The binder, a nanobody, covers a patch of β-strands and the loops beside them on a thioesterase domain-containing protein from Gammaproteobacteria. The structures and effects on binding described here are a prediction model's best guesses, and none has been measured.

Target sequence: MALDLEELHRFVNTVLKANDGDHFTTLGIRSEYVELHRVGMSMPYSDALIGDPDTGVIHGGAITALLDSCCGFAAATALDDLAMVPTIDLRIDYMRAATPSLTVYADAEVYRVSESVIFTRAIAHHGDAGQAIAAAVGNFFRMELALFTDMRREFRAAQKLKQSGQKSRGSDNE

Starting nanobody: QVQLQESGGGLVQAGGSLRLSCAASGSVSSLYPPGWYRQAPGKQREFVAISGGGYTDYAGSVKGRFTISRDNAKNTVYLQMNSLEPEDTAVYYCNVYRYFTSYWGQGTQVTVSA

Co-folded model of the target and the binder:
């Protein structure tokens, strides 16, 4: 049984764009790639991110949200089917402020999977590994897949409706 | 593992244009995120441009004059440099970032004369 990574990538994009109670849409966090044990994300610069209006330096909380999301979605790639993975712990070393006006990229990697825990690491950066903004280690619960059967069913049904609507007329709302 | 080769540098008069190319080889399925950096003598390497999925970012000093682009079929990244100034004189490096590692080319010299 293998996880469908293209489906997971669509699921990640759905979570990032459609979750009204989540900070993702406010922060502008985007998925760049989803691969087995690895996820890349970006957070383009915007006024909503500014923590210090005098310098334009973004909130550390935005960096935290980016790293938690990236690690969590990377952890999800270690499962046999679509599921949410709750954060147990996220430890972040903030090394330098993100440069105002530049996009922040994050890359996360699963480095260990145990029976109940998925272990990840990540960095936030502007493209130069020698100038990393922050580094994280995140641990996630490996929950039973059966807990997410309804979530998977609903997500897959919604994807089919989008495909049918676009194929027939293109009049449906996105 | 990934090898980058820059080309297209040279000597040009102020106000002129150059197009830099960066060919990627080795174990790269796609470039992500490709960028350009430069280093003038006695200075730290500085950011010039980067192309992520939906966004491009430029250093303030080059915005409007330089354009990053890429040809994924050729695994090649470009930097079009217009309205060059003597302050643009530097060795230009291309870069790709992948899985906690930055890969750098050897650099190409750009010299802008007054």
């Amino acid at each position: 049984m293998a996880l469908d990574l293209e489906e997971l990538h669509r699921f990640v994009n759905t979570v990032l764009k459609a979750n009204d109670g989540d900070h993702f849409t406010t922060l502008g966090i985007r998925s760049e790639y989803v691969e087995l044990h690895r996820v890349g994300m970006s957070m383009p610069y915007s006024d909503a991110l500014i923590g210090d209006p005098d310098t334009g330096v973004i909130h550390g909380g935005a960096i935290t949200a980016l790293l938690d999301s990236c690690c969590g979605f990377a952890a999800a790639t270690a499962l046999d089917d679509l599921a949410m993975v709750p954060t147990i712990d996220l430890r972040i070393d903030y090394m330098r402020a993100a440069t105002p006006s530049l996009t922040v990229y994050a890359d996360a990697e699963v480095y260990r999977v145990s029976e109940s825990v998925i272990f990840t690491r990540a960095i936030a950066h502007h493209g130069d590994a020698g100038q990393a903004i922050a580094a994280a280690v995140g641990n996630f619960f490996r929950m039973e897949l059966a807990l997410f059967t309804d979530m998977r069913r609903e997500f897959r049904a919604a994807q089919k409706l989008k495909q049918s609507g676009q194929k027939s007329r293109g009049s449906d709302n996105e | 593992q990934v090898q980058l080769q820059e080309s297209g540098g040279g000597l040009v008069q102020a106000g002129g244009s150059l197009r830099l190319s960066c060919a990627a080889s080795g174990s790269v399925s796609s470039l992500y995120p490709p960028g350009w950096y430069r280093q003038a003598p006695g200075k730290q390497r500085e950011f010039v441009a980067i192309s992520g999925g939906g966004y491009t970012d430029y250093a303030g000093s080059v915005k409007g004059r330089f354009t990053i682009s890429r040809d994924n079929a050729k695994n090649t990244v470009y930097l079009q440099m217009n309205s060059l100034e003597p302050e643009d004189t530097a060795v230009y490096y291309c870069n790709v970032y992948r899985y906690f590692t930055s890969y750098w080319g050897q650099g190409t010299q750009v010299t802008v004369s007054a």

Numbering is sequential along each chain and follows no antibody scheme. At the start, CDR1 lies against target Glu32, Tyr33 and Tyr105, while CDR2 reaches target Pro44, Leu102 and Thr103. CDR3 spans the strands around target Asp107 and Ile123 and the target loop from Gly127 to Ala129. Each mutant is built on the working design, the best so far, and compared with it.

## Mutant 1

The predicted affinity of Gly54→Trp/Phe100→Tyr comes out far behind that of the starting design. Binder Gly54 only grazes target Arg30, whereas Phe100 rests on two target strands, Asp107 to Glu109 and Arg121 to Ile123. The mutant cannot be placed reliably, so its contacts are unknown. Either added bulk in CDR2 or a hydroxyl on a closely packed ring could be responsible.

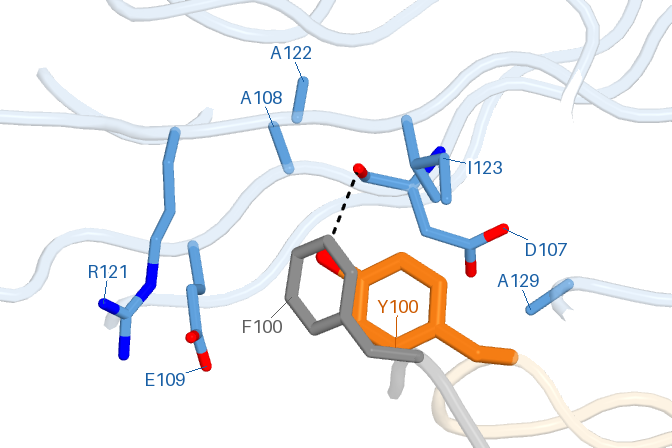
Phe100→Tyr, with the old side chain in gray, the new one in orange and target residues including Asp107, Glu109, Arg121 and Ile123 in blue. Each close-up shows one of several predicted models, with close polar atoms joined by dashes; the text follows the consensus of the predictions, so the two can differ.

## Mutant 2

Against the target, Ser102→Pro is predicted to perform far worse than the working design. Ser102 in CDR3 hydrogen-bonds to the backbone of target Gly127 and Ala129, and its replacement leaves no trustworthy binding pose. Proline has neither a hydroxyl nor a backbone NH to donate, and its ring may also distort CDR3.

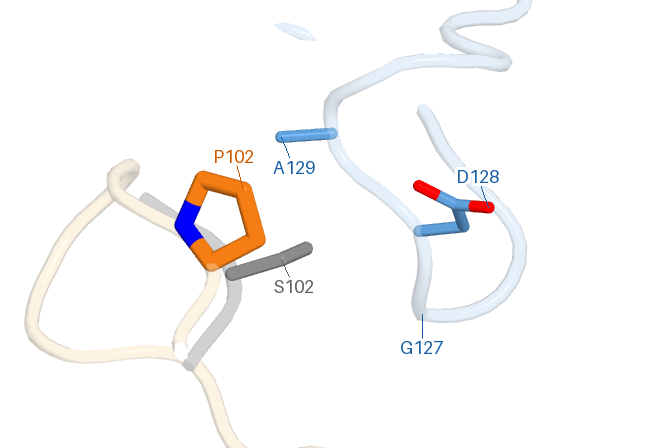
Ser102→Pro, laid onto the earlier design's pose, beside target Gly127, Asp128 and Ala129.

## Mutant 3

With Gly53→Pro, the nanobody is expected to rank far below the working design as a binder. Gly53 in CDR2 makes a backbone hydrogen bond to target Glu32, while the mutant's position on the target is uncertain. Proline removes the amide hydrogen and restricts backbone angles, which probably disrupts this turn.

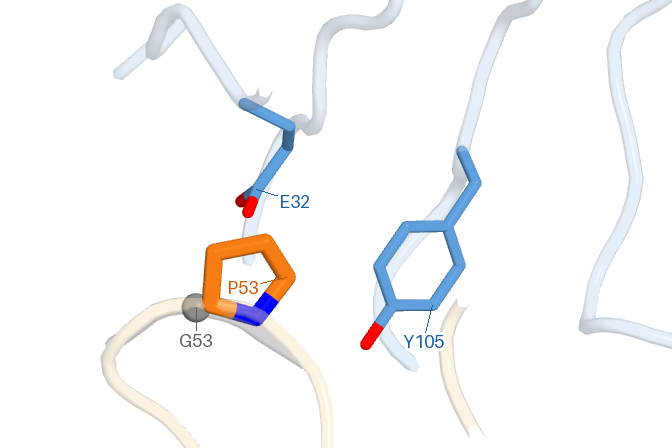
Gly53→Pro, superimposed on the earlier design's pose, near target Glu32 and Tyr105.

## Mutant 4

In terms of predicted binding, Tyr32→Trp/Asn95→Gln makes the nanobody superior to the working design, and both mutations are kept. In CDR1, Trp32 retains the tyrosine's contacts with target Glu32, Tyr33 and Tyr105 and adds a hydrogen bond to target Asp107. In CDR3, Asn95 hardly reaches target Gly127, but the longer Gln95 hydrogen-bonds to its backbone. Binder Pro33 also gains contact with target His125. Extra reach plausibly helps at either position, though the two effects cannot be separated.

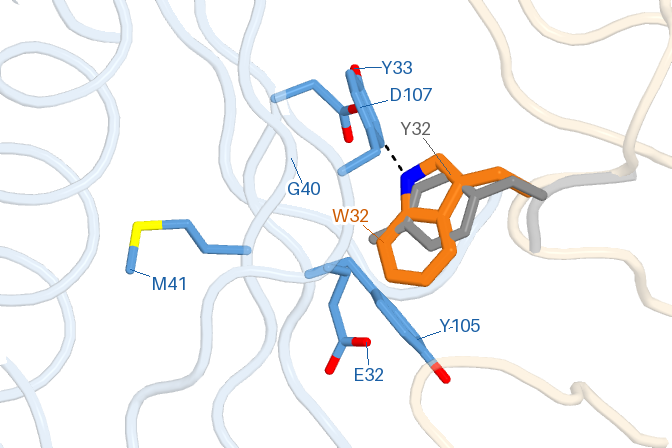
Tyr32→Trp among target Glu32, Tyr33, Tyr105 and Asp107.

## Mutant 5

Given Tyr55→His, the model expects improved binding, and this mutant becomes the working design. Tyr55 in CDR2 lies against target Arg30 and Pro44, while the smaller histidine keeps only the Pro44 contact. These contacts do not explain the gain.

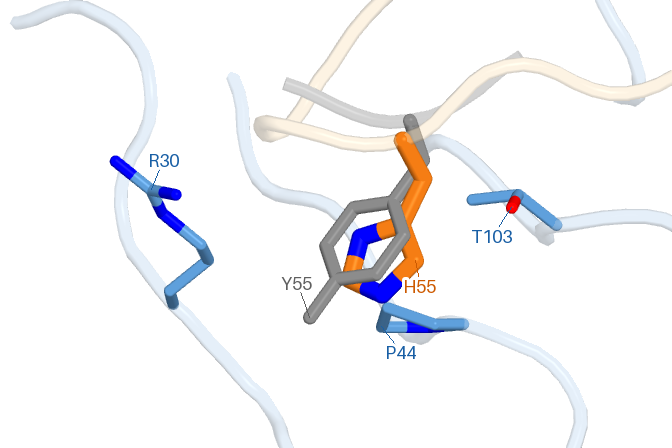
Tyr55→His beside target Arg30, Pro44 and Thr103.

## Mutant 6

Set against the working design, Gly52→Ala comes out behind in computed affinity. Gly52 in CDR2 makes a backbone hydrogen bond to target Tyr105, whereas alanine merely leans on that residue. Binder Gly53 also loses the backbone hydrogen bond it now makes to target Arg30. The methyl group may push the turn out of position, and glycine stays.

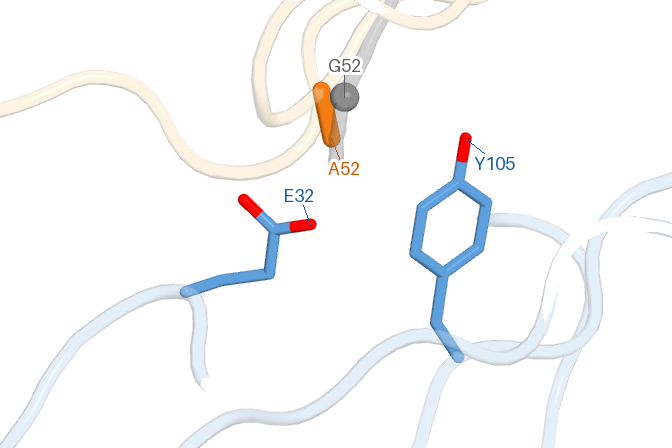
Gly52→Ala next to target Glu32 and Tyr105.

## Mutant 7

The Ile50→Gln/His55→Tyr mutant performs better than the working design in the prediction, and both mutations carry forward. Gln50 in CDR2 preserves isoleucine's contact with target Tyr105 and adds a hydrogen bond to the backbone of target His126, which a hydrocarbon side chain cannot do. The restored Tyr55 touches target Arg30 and Ser42 as well as Pro44.

Elsewhere, binder Trp32 gains packing against target Met41, as does Gln95 against target Gly127, while Gly53 loses its bond to target Arg30. This mutant alone cannot show which mutation helps.

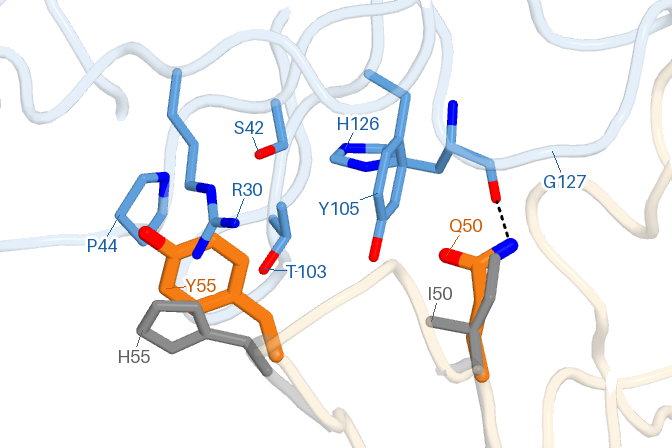
Ile50→Gln/His55→Tyr with target Arg30, Ser42, Pro44, Tyr105 and His126.

## Mutant 8

With Gly53→Asn/Phe100→Met, predicted binding ranks far below that of the working design. Binder Gly53 only brushes target Glu32, while Asn53 makes a backbone hydrogen bond to target Arg30. Met100 covers most of the phenylalanine's site but misses target Asp107.

Binder Trp32 loses its packing against target Met41 and its bond to Asp107. Binder Tyr99 replaces Ser29 as a partner of target Glu35, and Tyr97 meets target Ile123. A flexible methionine may fit the strands less well than a flat ring, or asparagine may strain CDR2. Neither is kept.

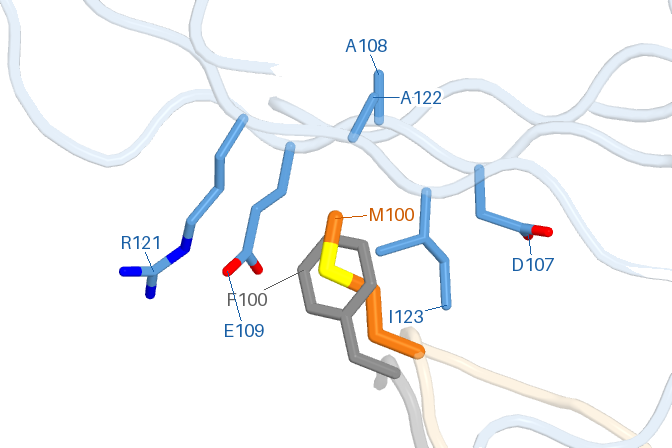
Phe100→Met over target Asp107 to Glu109 and Arg121 to Ile123.

## Mutant 9

For binding the target, Gln50→Ser/Tyr99→Val is modelled as inferior to the working design and is dropped. The short Ser50 scarcely reaches target Tyr105 and loses the bond to target His126. Val99 in CDR3 still contacts target Arg38, as tyrosine does, but binder Phe100 loses target Asp107. New contacts, including a salt bridge from framework Arg45 to target Asp128, apparently fail to compensate. Either shortened side chain could account for the decline.

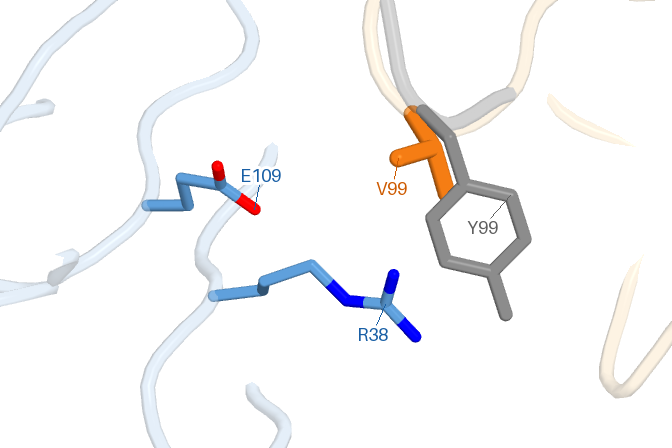
Tyr99→Val near target Arg38 and Glu109.

## Mutant 10

Given Tyr55→His, now alongside Gln50, the model expects essentially unaltered binding, so tyrosine stays. Histidine keeps target Pro44 and gives up packing against target Arg30 and Ser42, while binder Gly53 regains its backbone bond to Arg30. The two rings seem interchangeable in this setting, which points to Gln50 as the source of the gain in mutant 7.

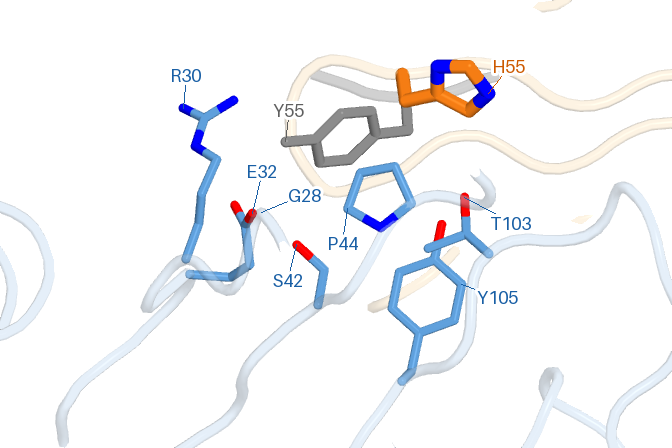
Tyr55→His with target Arg30, Glu32, Ser42 and Pro44.

## Mutant 11

The computed affinity of Gly54→Ala/Asp57→Glu falls far behind that of the working design. In CDR2, Gly54 only skims target Glu32, while Ala54 rests against target Arg30. Glu57 keeps aspartate's contact with target Leu102 and its hydrogen bonds to the backbone and side chain of target Thr103, adding some packing there. The contacts do not account for the loss, although a less flexible turn or an overlong acid might.

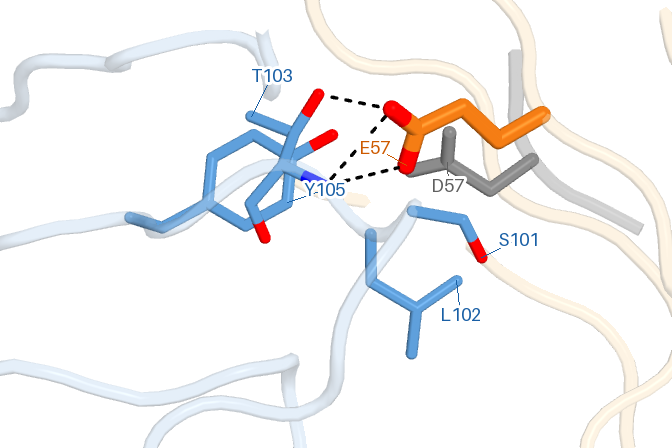
Asp57→Glu beside target Ser101, Leu102, Thr103 and Tyr105.

## Mutant 12

Against the target, Trp32→Tyr/Ser102→Leu is expected to perform far worse than the working design. Binder Trp32 spreads across target Glu32, Tyr33, Gly40, Met41 and Tyr105 and bonds to Asp107, while Ser102 bonds to the backbone of target Gly127 and Ala129. No dependable pose emerges for the mutant. Since the starting design docks with Tyr32, the bulky, nonpolar leucine is the likelier cause, though it is not tested alone.

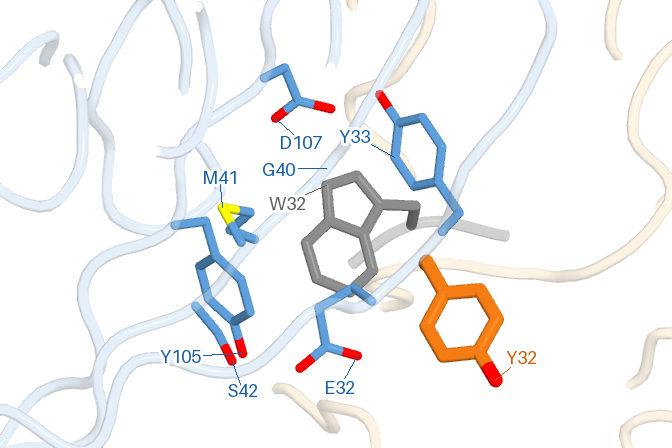
Trp32→Tyr among target Glu32, Tyr33, Met41, Tyr105 and Asp107.

## Mutant 13

With Tyr55→Trp/Asp57→Ile, the nanobody ranks far below the working design in predicted binding. Binder Tyr55 contacts target Arg30, Ser42 and Pro44, and Asp57 bonds to target Thr103, but the mutant has no reliable placement to compare. Isoleucine cannot make aspartate's side-chain hydrogen bonds, and tryptophan may be too large for its site.

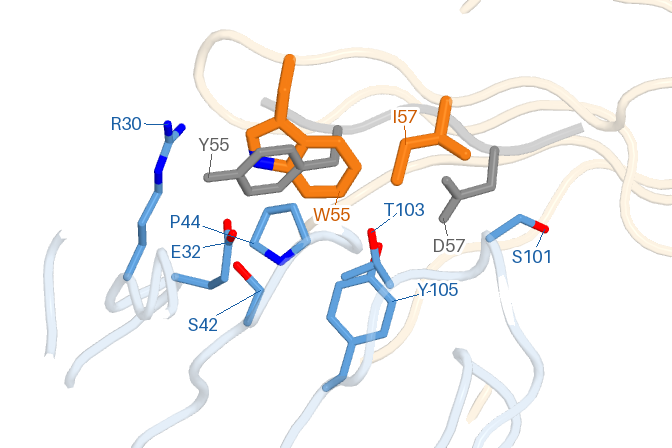
Tyr55→Trp/Asp57→Ile with target Arg30, Ser42, Pro44 and Thr103.

## Mutant 14

In modelled binding, Asp57→Ala/Ser102→Pro leaves the nanobody far inferior to the working design. It removes the side chains that bond to target Thr103 and to target Gly127 and Ala129, and no convincing pose results. Ser102→Pro alone is similarly damaging in mutant 2, so this says little about alanine at binder position 57.

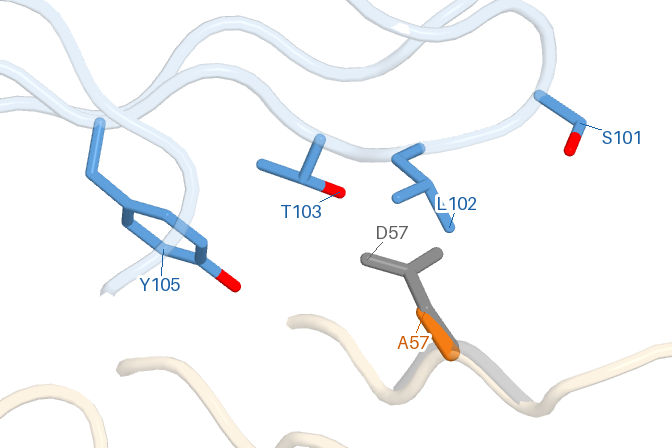
Asp57→Ala, overlaid on the earlier design's pose, near target Leu102, Thr103 and Tyr105.

## Mutant 15

Given Tyr97→Asn, the model expects improved binding, and the mutation is kept. Tyr97 in CDR3 lies across target Asp107, His125, Gly127 and Ala129. Asn97 still touches Ala129 and forms hydrogen bonds to the backbone of both Gly127 and Ala129, suggesting that a small amide suits this loop better than a large ring.

The surrounding interface adjusts. Binder Ser30 takes over from Ser29 in bonding to target Glu35, and binder Gln50 and Gln95 gain packing against target Gly127 and Asp128, respectively. The bonds from Trp32 to target Asp107 and from Gln50 to target His126 disappear, so neither seems essential.

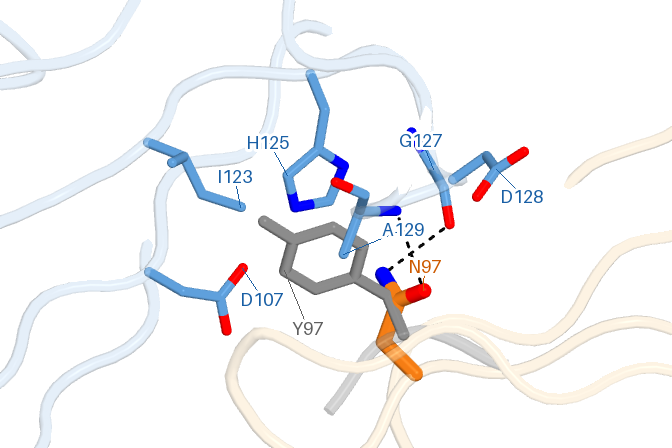
Tyr97→Asn beside target Asp107, His125, Gly127, Asp128 and Ala129.

## The resulting design

The best design overall is mutant 15, carrying Tyr32→Trp/Ile50→Gln/Asn95→Gln/Tyr97→Asn. It is predicted to bind far better than the starting nanobody, and its interface is modelled with confidence.

Final sequence: QVQLQESGGGLVQAGGSLRLSCAASGSVSSLWPPGWYRQAPGKQREFVAQSGGGYTDYAGSVKGRFTISRDNAKNTVYLQMNSLEPEDTAVYYCQVNRYFTSYWGQGTQVTVSA

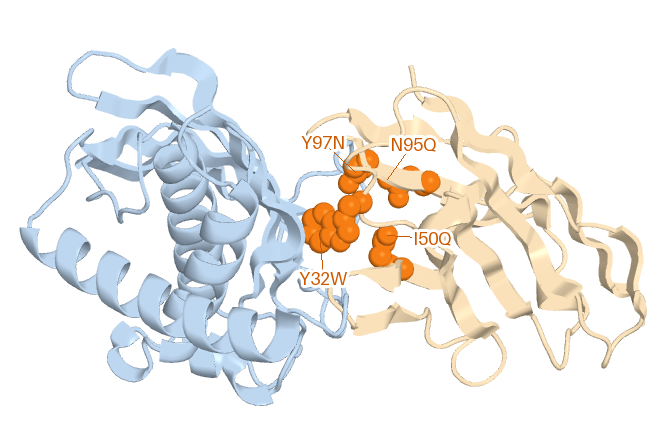
The whole final complex, with the target in pale blue, the binder in pale orange and the side chains that differ from the start as orange spheres.

## What this target wants

Along the target loop from His126 to Ala129, the predictions favor neutral polar side chains able to meet its backbone: Gln50, Asn97 and probably Gln95 on the binder. Binder Ser102, which ends up bonded to target Asp128, is also best retained, since every mutant with proline or leucine there loses a reliable pose.

Over the strands, the favored designs carry aromatic rings, with Trp32 against target Tyr33 and Tyr105, Tyr99 against target Arg38, and Phe100 across target Asp107 to Glu109, Arg121 and Ile123. Binder position 55 accepts tyrosine or histidine against target Pro44, and Asp57 supplies hydrogen bonds to target Thr103. The evidence for binder positions 32, 57, 95, 99 and 100 comes only from paired mutations and is less certain.

The predictions argue against replacing the CDR2 glycines at 52 to 54, most directly for Gly52→Ala and Gly53→Pro. They also give no reason to add bulk for its own sake: where the target offers loop backbone, a smaller side chain that hydrogen-bonds can be favored over a larger one that covers more surface.